A histidine on an exposed helix sat at the centre of this site, with a nonpolar patch to one side and a proline-containing loop to the other. The target was a VapC family toxin from a type II toxin-antitoxin system of Hydrogenophaga sp., and the starting design was a 72-residue minibinder. All structures and binding effects described here were predicted by computation, and none should be taken as an experimental result.

Target sequence: MITHLLDTNIISYALRPQNQRLAHRLHAAMVDEYVGISVITRAEIRAGQCRMEAQDKRRGAIDQMLDALPTLVWTTQAADLYGEAHTLLMNKGQPIGSLDVQIAVHAMAENLVLVTHNTRHFERIPGLKLEDWMV

Starting binder: MIDINLTVEEIRELMKMYEDFLALVEKKMKEVKDPNSRTGKILKFLLDHTKYMYKMLQIRLKEQKKEDAENQ

The two are predicted to dock like this:
């Protein structure tokens, strides 16, 4: 059962050899099959992959990872929550990027924990459960 | 926030963690009936990527030992 949603940056960081502890933690979570990504995150990862040179060895690793990770489709419930969260953040003068809000409300709609290193941005959204795997 | 200033001891601890994890992944791979299942794809990715990360730690261990010796 999926309980945790990974943000785009966590995925990107976990693939880099500098981030050994994060990578190991992600690997353990994948063995236990409780992590997934939003289709929004998948789109961002594919966009990044398209910018890589054809011979970049990371392209294959990304293909394998996306084949392995469950991708959750974005729902009308997430869309309704987006309107509320976006408006709240704008009224507070504390906007965050539209794609980040879309990922956050996706986690909320599915009652998932969002895994991110950017907790200072996401903590602005009430009711969002967060974990930072880089601390 | 990232593991950029690791001691030799910390690198060895990470290598042990990866050794134990590789053993777990290899054991689970023997139990998979369909390698094209989601579980099979997960284990294949983990096998490949954990081996890569472990190789990078081996290289970093050699570099850190050399650095420590030069700073004595």
């Amino acid at each position: 059962m999926i309980t945790h949603l990974l943000d785009t940056n966590i995925i990107s960081y976990a693939l880099r050899p500098q981030n050994q502890r994060l990578a190991h933690r992600l690997h353990a979570a994948m063995v236990d099959e409780y992590v997934g990504i939003s289709v929004i995150t998948r789109a961002e990862i594919r966009a990044g992959q398209c910018r890589m040179e054809a011979q970049d060895k990371r392209r294959g690793a990304i293909d394998q990872m996306l084949d392995a990770l469950p991708t959750l489709v974005w729902t009308t419930q997430a869309a309704d929550l987006y309107g509320e969260a976006h408006t709240l953040l704008m009224n507070k003068g504390q906007p965050i990027g539209s794609l980040d809000v879309q990922i956050a409300v996706h986690a909320m709609a599915e009652n998932l924990v969002l895994v991110t290193h950017n907790t200072r941005h996401f903590e602005r959204i009430p009711g969002l459960k967060l974990e930072d795997w880089m601390v | 926030m990232i593991d950029i200033n690791l001691t030799v001891e910390e690198i060895r601890e990470l290598m042990k963690m990866y050794e134990d994890f590789l053993a777990l992944v290899e054991k689970k791979m023997k139990e998979v009936k369909d390698p094209n299942s989601r579980t099979g794809k997960i284990l294949k990715f983990l096998l490949d990527h954990t081996k890569y990360m472990y190789k990078m730690l081996q290289i970093r261990l050699k570099e850190q030992k050399k650095e420590d010796a030069e700073n004595q």

That histidine, target H27, was surrounded by binder F21, L46, H49 and T50. The binder's first helix lay along target Q20, R21, H24 and V31, while its second ran from E33 and A68, past M30 and L15, to P17. Each round was compared with the baseline, the best design so far, which was initially the starting binder.

## Round 1: D3E, K41L, F45Y

Binder D3 hydrogen-bonded to the backbone of target Q18 and R21 and formed a salt bridge with R21. K41 rested on target D67, and F45 on L15, M30, Q64 and M65. With all three mutated, predicted binding was reduced. E3 only grazed Q18, L41 shifted to A68, and Y45 lost L15. Any of these changes could have contributed, and none was kept.

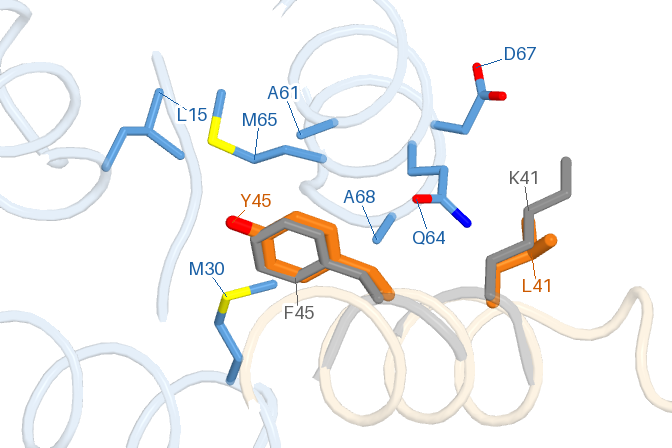
F45Y and K41L near target L15, M30, Q64, M65, D67 and A68, with old side chains gray, new ones orange and target residues blue. These views use one predicted model apiece and draw its polar contacts as dashes; some don't hold up in repeat predictions, and the text doesn't count them.

## Round 2: L57H

Binder L57 leaned against target Q20. Histidine here was predicted to impair binding and was dropped. H57 hydrogen-bonded to Q20, but binder Y18 lost its own bonds to that residue, and D3 its bond to the R21 backbone. The new polar partner probably disturbed an existing network.

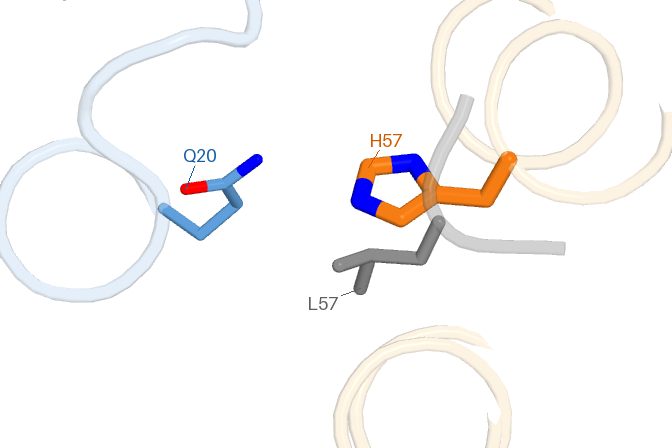
L57H beside target Q20.

## Round 3: Y52E

The ring of binder Y52 lay against target P17. The glutamate variant was a poorer predicted binder, so tyrosine stayed. E52 made no lasting contact, and binder H49 lost L15 and its hydrogen bond to H27. Proline stacks well on aromatic rings, and a carboxylate was probably a poor substitute for that surface.

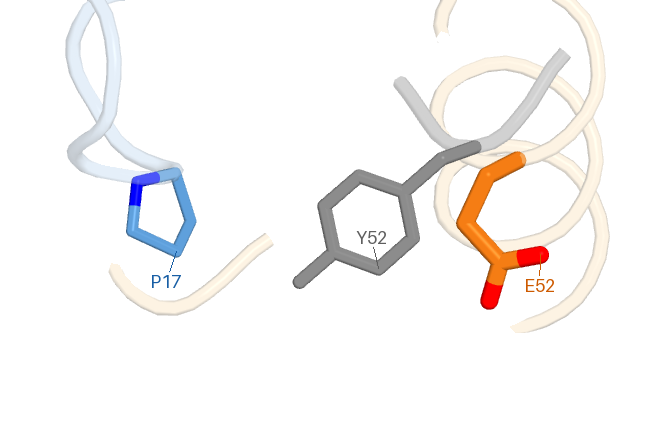
Y52E beside target P17.

## Round 4: Y18E, K44I, L46R

Binder Y18 hydrogen-bonded to target Q20 and touched H24, K44 just brushed Q64, and L46 sat against H27, M30 and V31. Predicted affinity was far lower, and the set was discarded. The complex could not be modelled reliably. Arginine in a largely nonpolar patch was a plausible culprit, although the mutations were not separated.

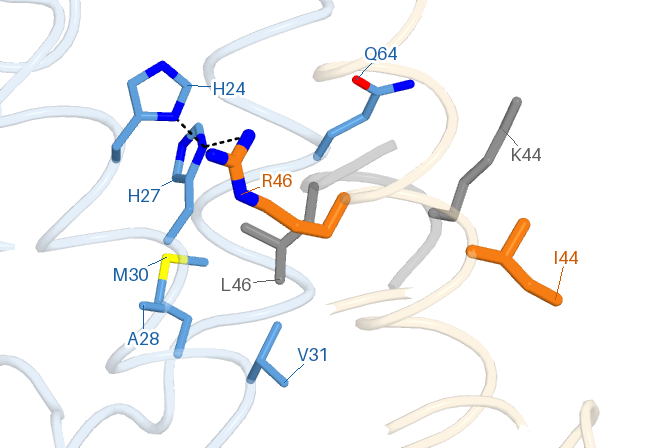
L46R and K44I with target H27, M30, V31 and Q64.

## Round 5: F21Q, F45I, L46A

Binder F21 covered target H24, H27, A28 and V31, while F45 and L46 flanked M30. Mutating them together was predicted to impair binding severely, leaving the baseline in place. No dependable binding arrangement emerged. Each replacement was smaller or more polar, so together they probably stripped away much of the hydrophobic centre.

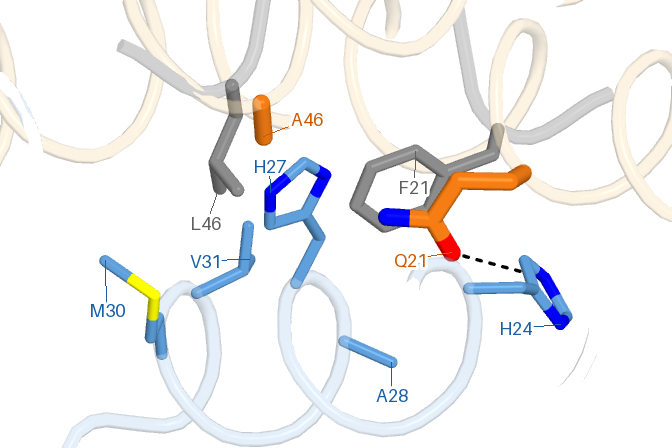
F21Q and L46A with target H24, H27, A28, M30 and V31.

## Round 6: L24Y

Binder L24, on the first helix, had no persistent contact with the target. Tyrosine lowered predicted affinity and was not retained. Y24 reached target V31, but binder K28 lost its contact there, suggesting that the larger ring merely displaced a neighbour.

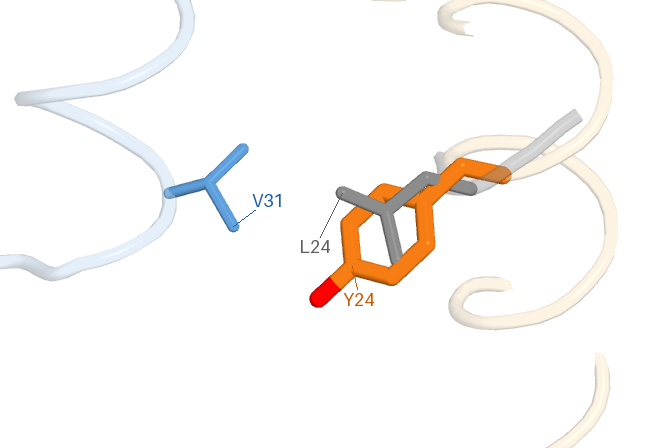
L24Y beside target V31.

## Round 7: E13L, K44E, F45Y

Binder E13 made no regular target contact, K44 skimmed Q64, and F45 lay among L15, M30, Q64 and M65. This combination was a poorer predicted binder and was set aside. L13 and E44 engaged the target no more than their predecessors, and Y45 again lost L15. The added hydroxyl may have suited that pocket badly, but the surface mutations could equally have mattered.

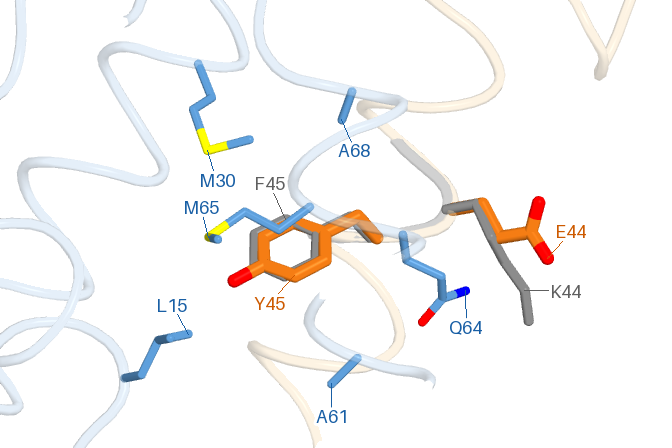
F45Y and K44E near target L15, M30, Q64 and M65.

## Round 8: D3E

Binder D3, which held target Q18 and R21, was now mutated alone. Predicted binding was essentially unchanged, and aspartate remained. E3 kept the R21 salt bridge and bonded to the backbone of Q20 and R21 rather than Q18. The loop apparently accommodated either acid, so D3E alone seemed unlikely to explain round 1.

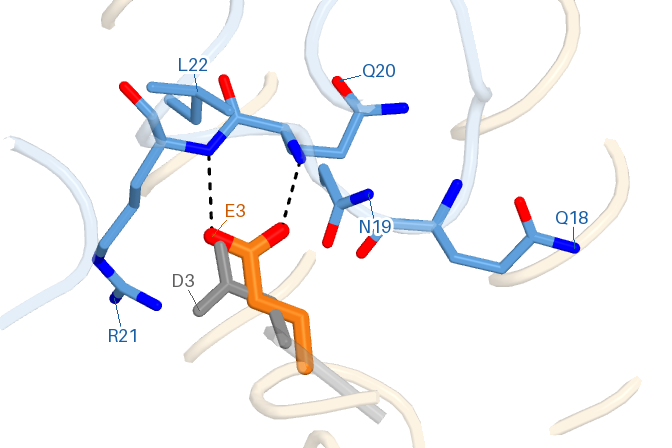
D3E with target Q18, Q20 and R21.

## Round 9: K41R

Binder K41 rested against target D67. Arginine left predicted affinity about the same and was not adopted. R41 added a salt bridge to D67 and a hydrogen bond to its backbone. At the edge of an interface, such bonds may only just repay the cost of displacing water.

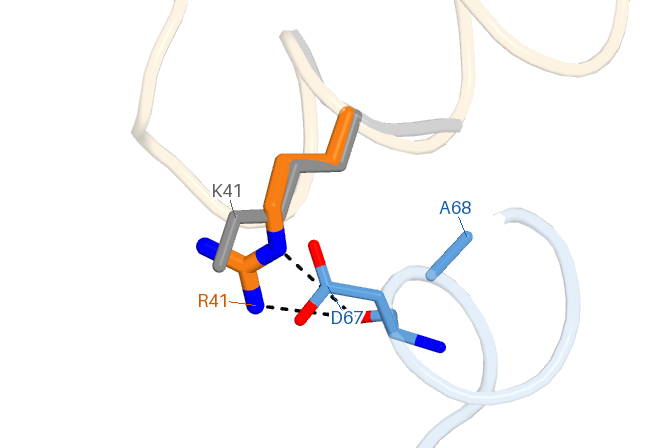
K41R with target D67 and A68.

## Round 10: I42F

Binder I42 fitted between target M30, E33 and A68. With phenylalanine, predicted binding was greatly reduced, and isoleucine stayed. The binder could no longer be placed with confidence. Since both residues are hydrophobic, shape was the likely problem, with too little room for a rigid ring.

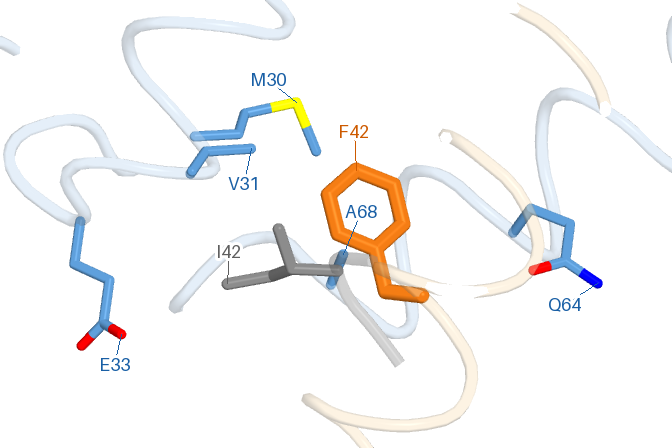
I42F among target M30, V31, E33 and A68.

## Round 11: E13L

Binder E13, which had no stable partner on the target, was mutated by itself. Leucine was predicted to impair binding and was rejected. L13 also stayed clear, so contacts did not explain the result, though losing a negative charge near target R21 may have mattered. This also meant that round 7 could not be blamed specifically on F45Y.

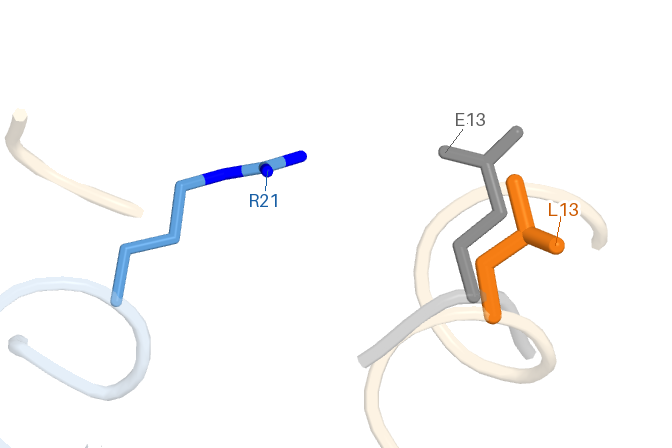
E13L near target R21.

## Round 12: M53E

Binder M53 nestled among target R16, P17, Q20 and A23, with a backbone hydrogen bond to Q20. The glutamate variant was a much poorer predicted binder and went no further. E53 held none of those contacts, and binder Y18 and D3 lost hydrogen bonds to Q20 and R21, respectively. Methionine's flexible, nonpolar chain probably filled a recess where a charge was costly to bury.

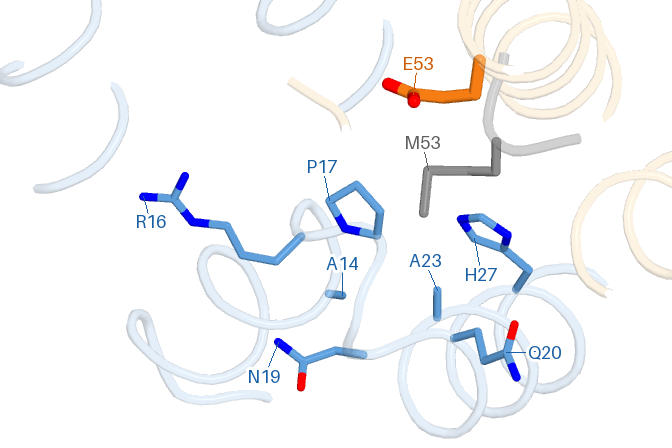
M53E with target R16, P17, Q20 and A23.

## Round 13: M17I, K28H, L57V

Binder M17 touched target H24, K28 touched V31, and L57 touched Q20. Predicted affinity was lower after these mutations, and the baseline stood. I17 and V57 kept their partners, but H28 lost V31, and hydrogen bonds around Q20 were rearranged. Shorter reach or the weaker helix preference of beta-branched residues could have contributed.

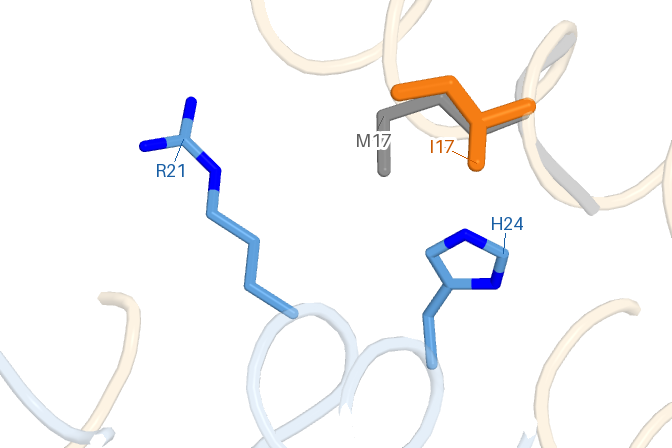
M17I with target R21 and H24.

## Round 14: Y18F, I42E, F45Q

Binder Y18 hydrogen-bonded to target Q20, while I42 and F45 bordered M30. Predicted binding was sharply reduced, so all three mutations were abandoned. The modelled complex was too uncertain to interpret. Phenylalanine lacked the hydrogen-bonding hydroxyl, and the other replacements put polar groups into a hydrophobic cluster; either could have been damaging.

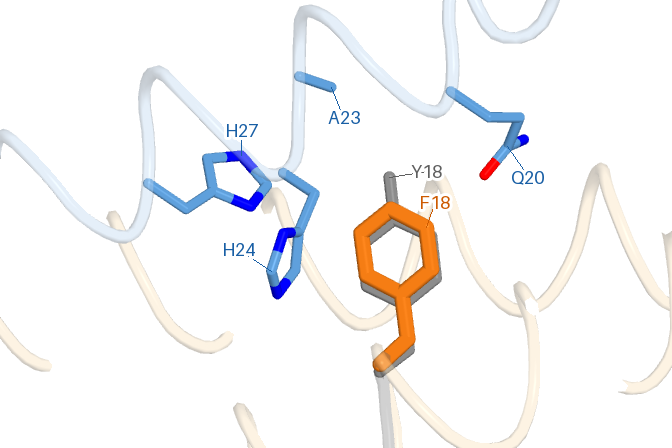
Y18F, with the variant laid onto the earlier design's pose, near target Q20, A23, H24 and H27.

## Round 15: H49F

Binder H49 contacted target L15 and H27 and hydrogen-bonded to the latter. Phenylalanine gave a poorer predicted binder and was not kept. F49 still touched H27 but lost both the hydrogen bond and L15. This position seemed to favor a compact ring with a polar atom.

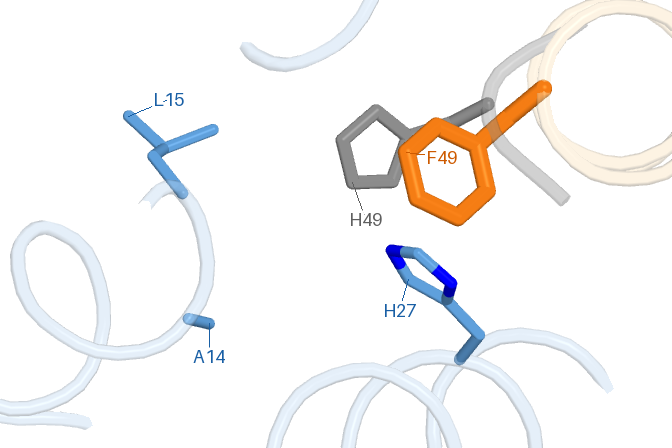
H49F with target A14, L15 and H27.

## Round 16: D48N

Binder D48 hydrogen-bonded to target Q64. With asparagine, predicted binding was improved, and this variant became the baseline. N48 kept the same bond, so the contacts offered no explanation. A neutral amide may have been cheaper to bury, or better tolerated a helical turn away from the acidic target D67.

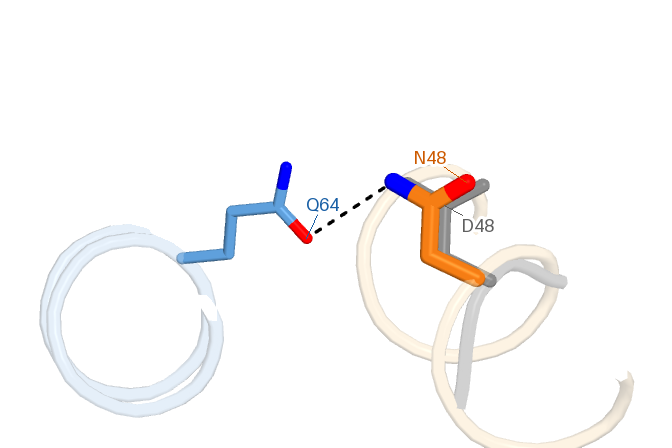
D48N beside target Q64.

## Round 17: F21L, T50L, L57I

Binder F21 spanned target H24 to V31, T50 hydrogen-bonded to H27, and L57 touched Q20. Against the D48N baseline, these mutations were predicted to impair binding and were dropped. L21 no longer reached V31, L50 touched H27 without bonding to it, and I57 stayed on Q20. Binder Y18 and M53 also lost hydrogen bonds to Q20, so the cost may have been shared.

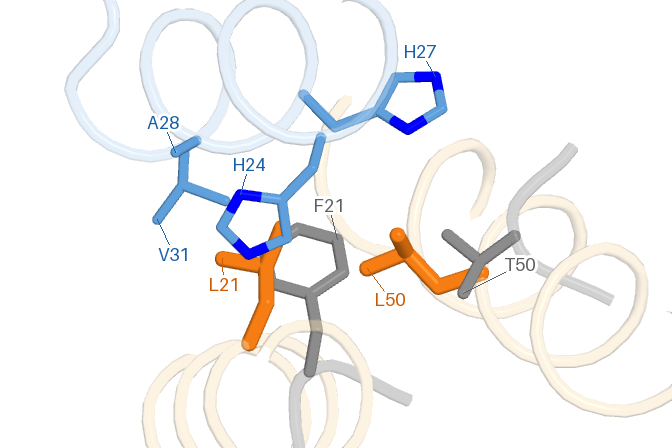
F21L and T50L with target H24, H27, A28 and V31.

## Round 18: V8I, Y18K, M56Q

Binder V8 had no sustained target contact, Y18 bonded to Q20 and touched H24, and M56 lay on P17. Predicted affinity was far higher than for the D48N baseline, and all three mutations were carried forward. K18 kept the hydrogen bonds to Q20 but gave up H24, Q56 stayed on P17, and I8 remained off the interface. Binder F21 also lost A28. The contacts did not account for so large a gain, and no single mutation could be credited.

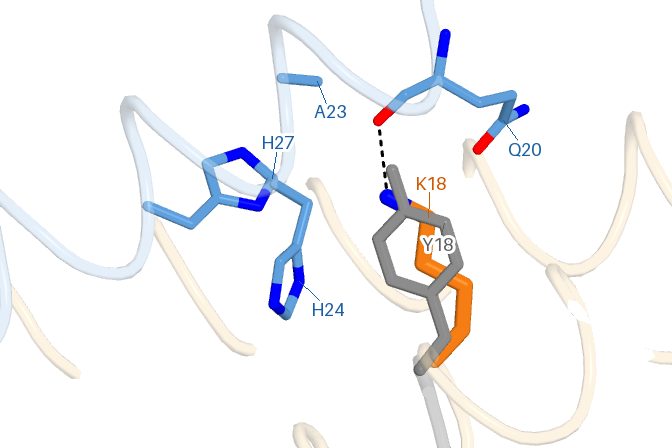
Y18K with target Q20, A23, H24 and H27.

## The final design

The best design carried V8I, Y18K, D48N and M56Q. It was a far better predicted binder than the start, with a confidently modelled interface.

Final binder: MIDINLTIEEIRELMKMKEDFLALVEKKMKEVKDPNSRTGKILKFLLNHTKYMYKQLQIRLKEQKKEDAENQ

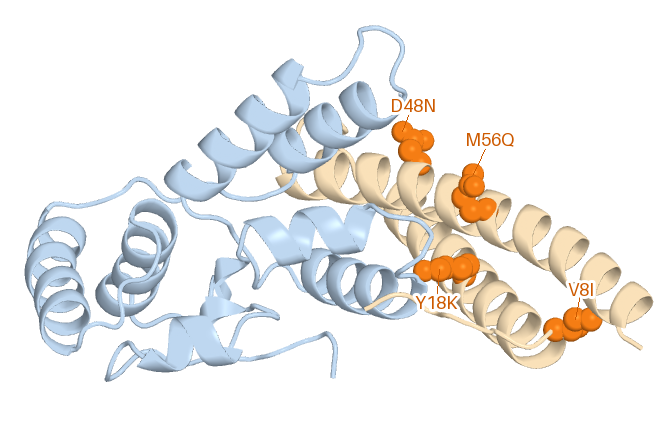
The final complex, with the target pale blue, the binder pale orange and side chains that differ from the start as orange spheres.

## What the target wanted

The predictions favored a hydrophobic centre of binder F21, I42, F45 and L46 over target L15, H27, M30 and V31. Of these, only I42 was tested alone, and its site appeared to suit a branched aliphatic chain over a ring. Target H27 was best served by the hydrogen-bonding H49 and T50, again with only H49 tested separately.

Around target P17 and Q20, the predictions favored aromatic Y52, flexible nonpolar M53 and leucine at 57, together with a hydrogen-bond donor at binder position 18, which was lysine in the best design. Opposite target Q64, neutral N48 was preferred to aspartate. Either acid at binder position 3 paired with target R21, and lysine or arginine served at 41.

The mutations to avoid were acids at binder 52 and 53, added bulk at 24 and 42, leucine at 13, and sets that shrank the hydrophobic centre or made it polar. New contacts at the rim did not by themselves raise predicted affinity, and some came at the expense of existing ones.